Client: The target is a hydrolase from an unclassified Rhizobium, possibly one domain of it: MIHFTADTHFGDPRVLRLDRRPFSSTAEHDAALVRSWNETVGPSDEVWHLGDVMSANAGDCTVLLSKLHGRKHLIIGNNDPPTTTSSSAWESVQHYAEIRHDGHHLVLCHYAFRTWNHMGRKSINLHGHSHGRLKPYPRQFDVGVDARGLRPVTLASILGQ

The starting minibinder is: MKKYYTYEEMMKLVEEKAEELPTIMEADDPDGIVQVVLKLKIDGKERTFVYDREGNYFRLISE

Modelled complex:
């Protein structure tokens, strides 16, 4: 099973205020997000994290990833420093990807594209960065935790299937 | 293929060797363009590059 997420911002106090995440501390926030991830993602599942994983001050990325279920792929976001992107716990690390999943062509980037590859052939752009604030556009979806109930999501869930 | 191409090197590569018009995908926010991805076909093989605006380079990410 493949899951998508973005903008977890582990250890980042800014998201408590700016995105109004309902926690009184980063410790509470991080524990809740680890719990919701592991309740959603099975140990053998795959996760595409579309960027902005954690604050540089939040500790060791490899240690954090070891607490999270699944084989993990990173699409690098604007707040992903080398200390995050260099972890050996990532299955793959890139700025951009295209995958086929459940009969759909998916275009993966931290950012929402204005136009994207095979858009006219019903390809789907999955992104983060906008924290649930971007105006909806057909076949373009924010998979960040602020848009998705603070948990990873499947493509079937995104499409209402 | 090289790992990195300057803007000028990429334009020359496209002009001299591209088998079709490159696919260019842009993402932006209110502060301007934040990501560019270029797909280029050479010798029947599709290559994908990401543009690093700070370094002014295209970086090969798949072929």
């Amino acid at each position: 099973m493949i899951h998508f997420t973005a903008d977890t911002h582990f250890g980042d106090p800014r998201v408590l205020r700016l995105d109004r995440r309902p926690f009184s501390s980063t410790a509470e926030h991080d524990a809740a997000l680890v719990r919701s991830w592991n309740e959603t993602v099975g140990p053998s599942d795959e996760v595409w994290h579309l960027g902005d994983v954690m604050s540089a001050n939040a500790g060791d990325c490899t240690v954090l990833l070891s607490k999270l279920h699944g084989r993990k792929h990173l699409i690098i976001g604007n707040n992903d420093p080398p200390t995050t992107t260099s972890s050996s716990a990532w299955e793959s690390v890139q700025h951009y990807a295209e995958i086929r999943h459940d009969g759909h062509h998916l275009v993966l980037c931290h950012y929402a594209f204005r136009t994207w590859n095979h858009m006219g052939r019903k390809s789907i752009n999955l992104h983060g960065h906008s924290h649930g604030r971007l105006k909806p556009y057909p076949r373009q979806f924010d998979v960040g935790v602020d848009a998705r109930g603070l948990r990873p999501v499947t493509l079937a869930s995104i499409l209402g299937q | 293929m090289k790992k990195y191409y300057t803007y000028e090197e990429m334009m020359k590569l496209v002009e001299e060797k591209a088998e079709e018009l490159p696919t260019i995908m842009e993402a932006d926010d209110p502060d301007g363009i934040v990501q560019v991805v270029l797909k280029l076909k050479i010798d029947g093989k599709e290559r994908t590059f990401v543009y690093d605006r700070e370094g002014n380079y295209f970086r090969l990410i798949s072929e």

Consultant: All structures here are modelled, so every effect on binding is a prediction, not a measurement.

Client: In the first step, is the predicted effect of changing the binder's Glu15 to Lys and Thr23 to Val positive, negative or null?

Consultant: Positive, so this becomes the baseline. The start has no reliable bound arrangement. Now Val23, on the binder's first strand, rests against the target's Asn117, while Lys15, in the helix, makes no lasting contact. Replacing a hydroxyl with a methyl may help packing, but either change could be responsible.

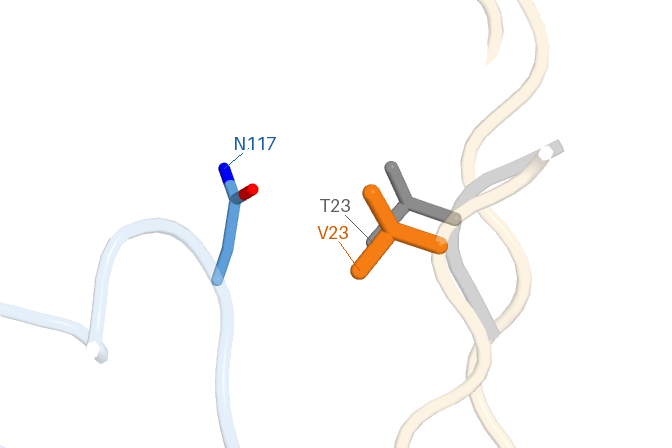
Thr23 to Val beside the target's Asn117, with the old side chain gray, the new one orange and target residues blue. The close-ups each come from a single predicted structure, whose polar contacts are dashed; only those that persist from model to model count as bonds in the text.

Client: Can Gln35 to Met be regarded as beneficial?

Consultant: Yes, it is predicted to help, and it is kept. On the second strand, Gln35 lies against the target's Tyr111, and Met also reaches its His95 and Cys109. A flexible, nonpolar chain probably suits these rings and the cysteine better than an amide does.

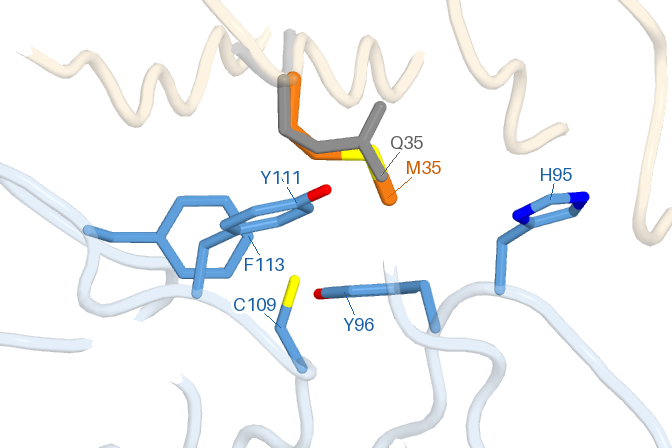
Gln35 to Met near the target's His95, Cys109 and Tyr111.

Client: Would Glu26 to Gln, Met35 to Leu, Lys39 to Glu and Arg59 to Lys disrupt binding?

Consultant: Yes, severely in the prediction, so the baseline stays. There, Glu26 forms a salt bridge with the target's Arg114, Lys39 forms one with its Glu98, and Arg59 hydrogen-bonds to its His95. The variant has no dependable pose. Charge loss, repulsion from Glu98 or a poorer fit of branched Leu35 could each contribute.

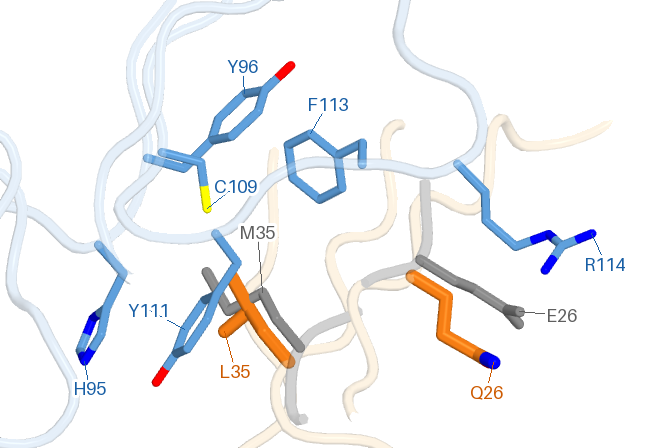
Met35 to Leu and Glu26 to Gln near the target's His95, Tyr111 and Arg114.

Client: Do Ala27 to Val and Val37 to Met weaken or strengthen the grip?

Consultant: They greatly weaken the predicted grip and are dropped. On the first strand, Ala27 sits against the target's Tyr111 and Phe113; on the second, Val37 meets its Tyr96 and Phe113. Enlarging both leaves no convincing complex, perhaps through crowding.

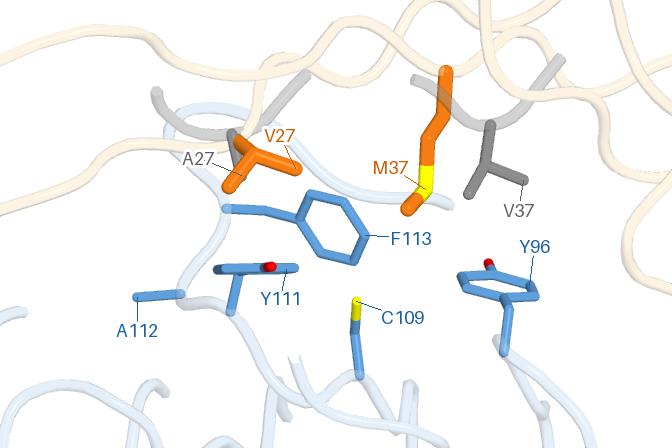
Ala27 to Val and Val37 to Met by the target's Tyr96, Tyr111 and Phe113.

Client: Are Val34 to Trp and Val37 to Phe tolerated without loss of affinity?

Consultant: No, predicted affinity falls sharply, and both are discarded. The valines fit against the target's aromatic rings, Val34 at Tyr111 and Val37 at Tyr96 and Phe113. With bulky rings replacing them, the binder finds no reliable placement, suggesting limited room at one or both sites.

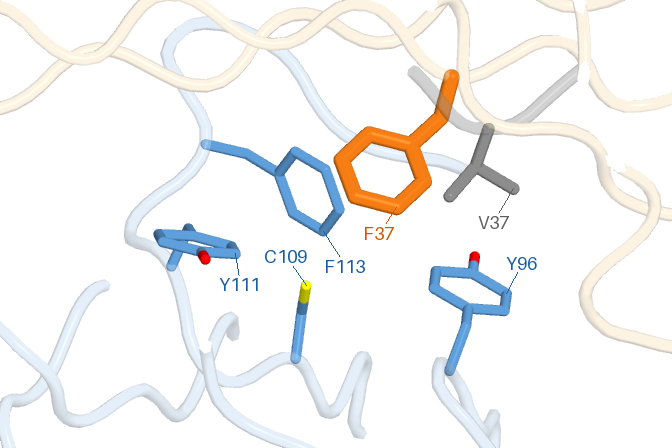
Val37 to Phe near the target's Tyr96 and Phe113.

Client: How would you classify Ala27 to Ile with Arg59 to Lys: enhancing, neutral or detrimental?

Consultant: Strongly detrimental in the model, so neither stays. The pose again becomes uncertain. Ile may crowd the target's Tyr111 and Phe113, while the shorter Lys, on the fourth strand, may miss Arg59's hydrogen bond to the target's His95.

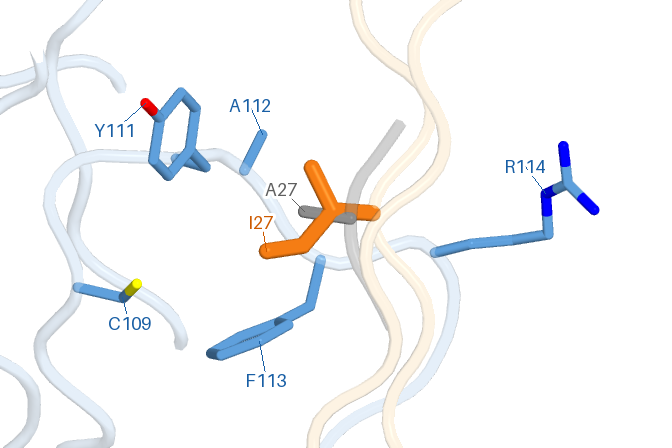
Ala27 to Ile near the target's Tyr111 and Phe113.

Client: What is the effect of Glu26 to Gln, Asp28 to Gly, Val37 to Met and Arg59 to Asn?

Consultant: Very negative for predicted binding, and the baseline stands. Glu26 and Asp28 both pair with the target's Arg114, and this removes both charges. Gly may also loosen the strand, while Val37's packing and Arg59's hydrogen bond are at stake too. No credible pose remains, and no single cause stands out.

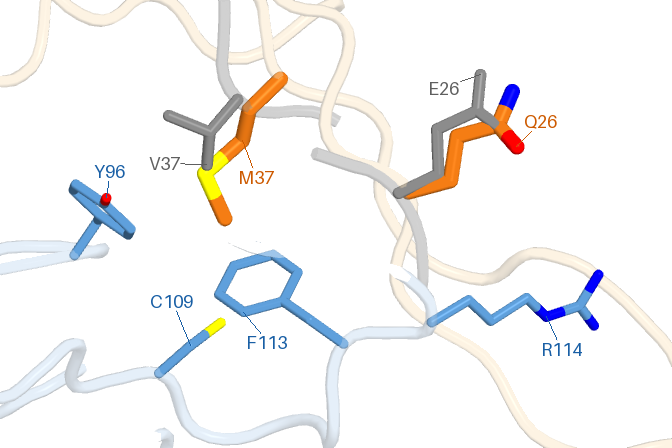
Glu26 to Gln and Val37 to Met near the target's Tyr96, Phe113 and Arg114.

Client: Are Val34 to Ala and Lys39 to Arg beneficial?

Consultant: No, they are predicted to be detrimental and are set aside. The binder's placement turns uncertain. Ala offers less surface than Val to the target's Tyr111, and Arg, though still positive, may fit differently from Lys by the target's Glu98 and Asn117.

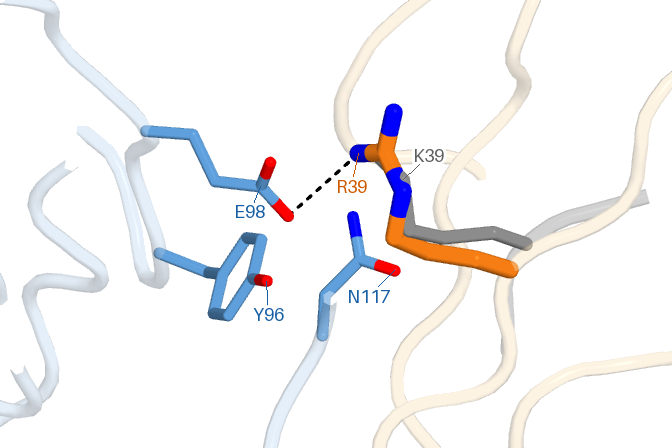
Lys39 to Arg near the target's Glu98 and Asn117.

Client: Would Leu21 to Pro and Tyr57 to Leu disrupt binding?

Consultant: No, they enhance predicted binding and carry forward. Neither the loop position 21 nor position 57, on the fourth strand, touches the target steadily, before or after. Proline might stiffen the loop, but contacts do not explain the gain.

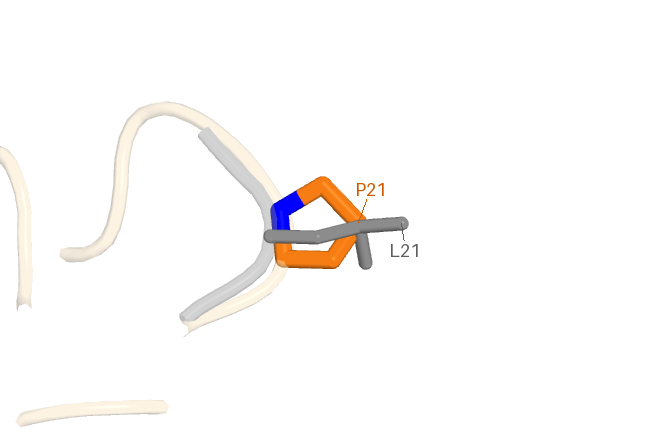
Leu21 to Pro, with no target residue close enough to show.

Client: Do Glu26 to Tyr and Ile61 to Leu weaken or strengthen the grip?

Consultant: They weaken it in the model, and are not kept. Tyr26 retains the backbone hydrogen bond to the target's Arg114 and leans on that residue, but Leu61 loses Ile's contact with the target's Tyr96. The binder's Ile24 and Met25 gain contact with the target's Thr115, while its Val50 and Arg59 leave the target's His95. The losses may outweigh the gains.

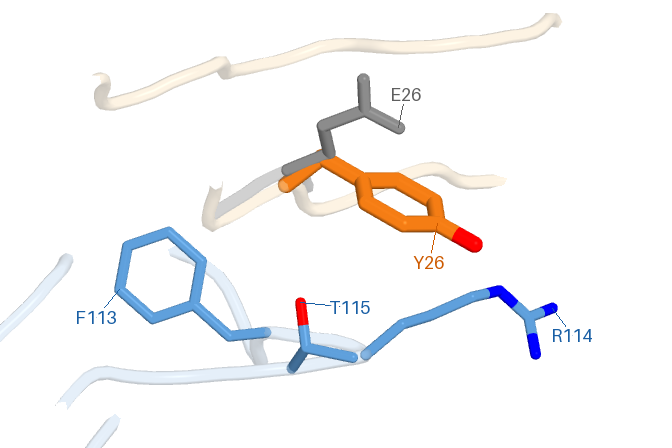
Glu26 to Tyr beside the target's Phe113, Arg114 and Thr115.

Client: Are Thr48 to Ile and Asp52 to Glu tolerated?

Consultant: Yes, and predicted affinity improves, giving a new baseline. On the third strand, Ile48 loses Thr's steady contact with the target's Tyr96, and position 52 goes from grazing the target's His95 to grazing its Asn78 and Tyr111. The binder's Ile33 and Ile61 newly meet the target's Arg114 and His95, respectively, while Met35 leaves His95 and Cys109, and Lys39 leaves Asn117. This mixed exchange gives no clear explanation.

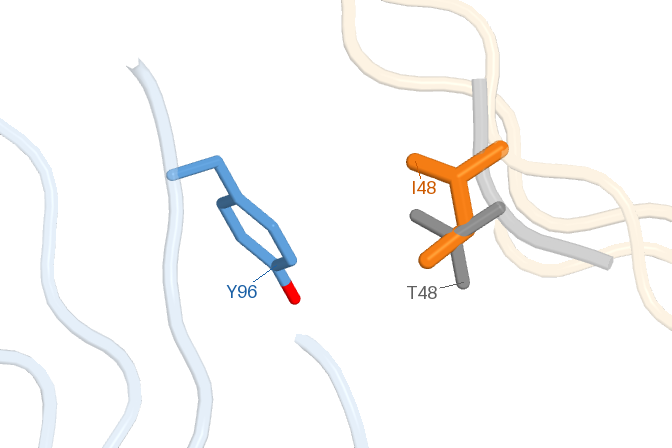
Thr48 to Ile near the target's Tyr96.

Client: Is Tyr4 to Glu with Glu46 to Asn enhancing, neutral or detrimental?

Consultant: Neutral by prediction, so the baseline is unchanged. Position 4, in a loop, and position 46, on the third strand, have no lasting target contact in either form, which fits the result.

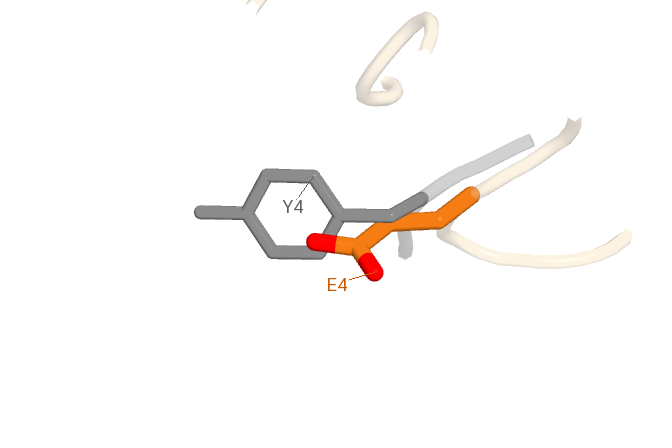
Tyr4 to Glu, with no target residue within drawing distance.

Client: Is the effect of Tyr5 to Val, Met11 to Leu, Val14 to Ala and Lys45 to Glu positive, negative or null?

Consultant: Positive in the model, and all are adopted. These loop, helix and strand positions make no consistent target contact, old or new. Any benefit may come through the binder's own fold.

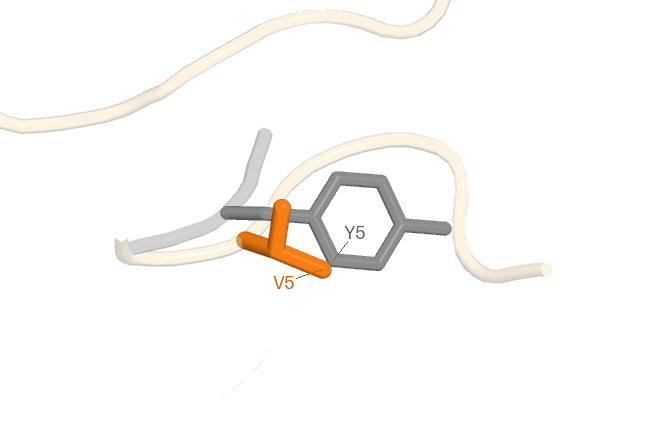
Tyr5 to Val, with no target residue nearby to show.

Client: Can Glu26 to Ala and Ile48 to Met be regarded as beneficial?

Consultant: No, they look inconsequential for predicted binding, and the baseline stays. Ala26 gives up the salt bridge to the target's Arg114 but keeps the backbone hydrogen bond. Ile48 lies against the target's Tyr96 in this baseline, as does Met. The salt bridge thus seems dispensable, unless Met48 compensates.

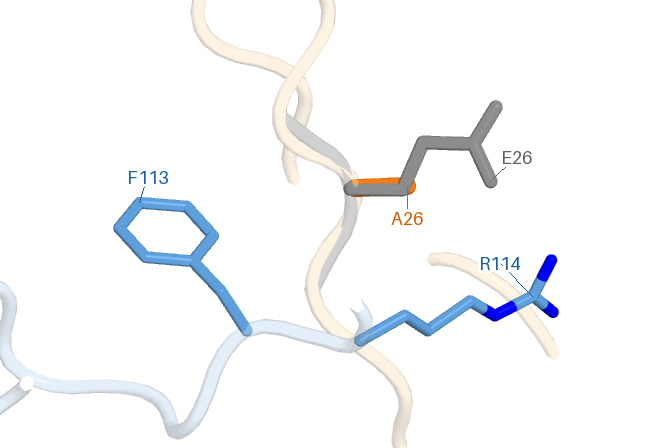
Glu26 to Ala beside the target's Phe113 and Arg114.

Client: Would Ile24 to Val and Lys39 to Val disrupt binding?

Consultant: No, modelled binding improves, and both are kept. Position 24 only brushes the target's Thr115 either way. Val39 gives up Lys's salt bridge to the target's Glu98, just skimming it and Asn117. Valine's liking for strands might help, but the contacts do not account for the gain.

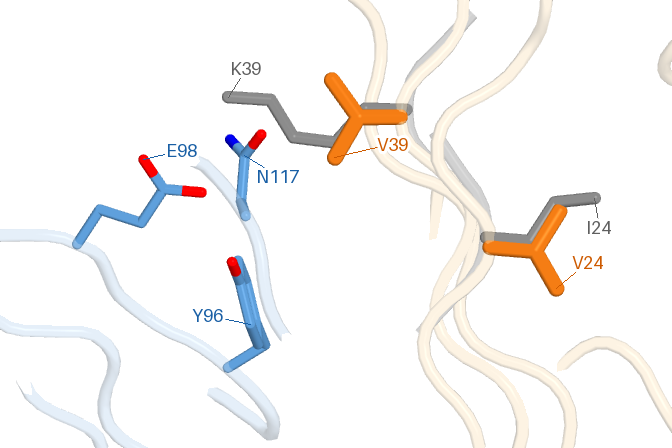
Lys39 to Val and Ile24 to Val, with the target's Tyr96, Glu98 and Asn117.

Client: Does Ala27 to Met weaken or strengthen the grip?

Consultant: It weakens the predicted grip greatly and is dropped. Ala touches the target's Tyr111 and Phe113, whereas Met keeps only Tyr111. The binder's Val34 also loses Tyr111, and its Glu46 comes near the target's like-charged Glu98. This lone change suggests that position 27 has little spare room, consistent with the Val and Ile variants.

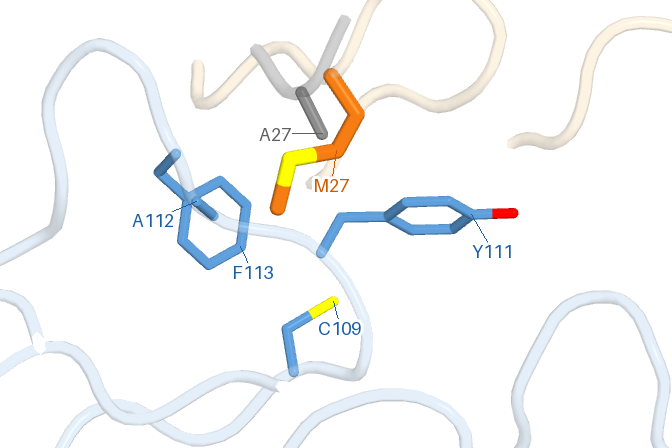
Ala27 to Met near the target's Tyr111 and Phe113.

Client: Which design is best overall?

Consultant: The baseline that gained Val24 and Val39, predicted to bind far better than the start, with a confidently modelled interface: MKKYVTYEEMLKLAKEKAEEPPVVMEADDPDGIVMVVLVLKIDGEERIFVYEREGNLFRLISE

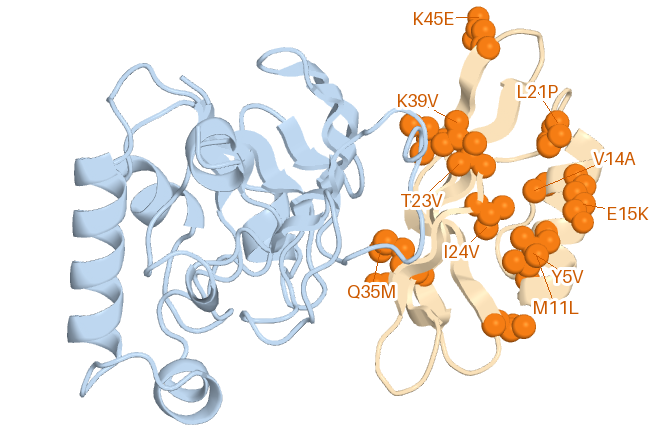
The final complex, with the target pale blue, the binder pale orange and side chains differing from the start as orange spheres.

Client: What does this target want from a binder?

Consultant: The predictions favor nonpolar strands laid against its aromatic patch. The binder's Ala27, Val34, Met35 and Val37 cover the target's Tyr111, Phe113 and Tyr96, and Met25 spans Tyr96, Phe113, Trp116 and Asn117. Around them, the binder's Val23 meets Asn117, Ile48 meets Tyr96, and Val50 and Ile61 meet His95. The target's Arg114 takes a backbone hydrogen bond from position 26, salt bridges from Glu26 and Asp28, and packing from Ile33, though charge seems optional at 26 and unnecessary at 39.

The best-isolated preferences are Met over Gln at 35 and Ala over Met at 27. The predictions argue against enlarging position 27 and, on evidence from combined changes only, against enlarging Val37, resizing Val34 or removing both acids beside the target's Arg114.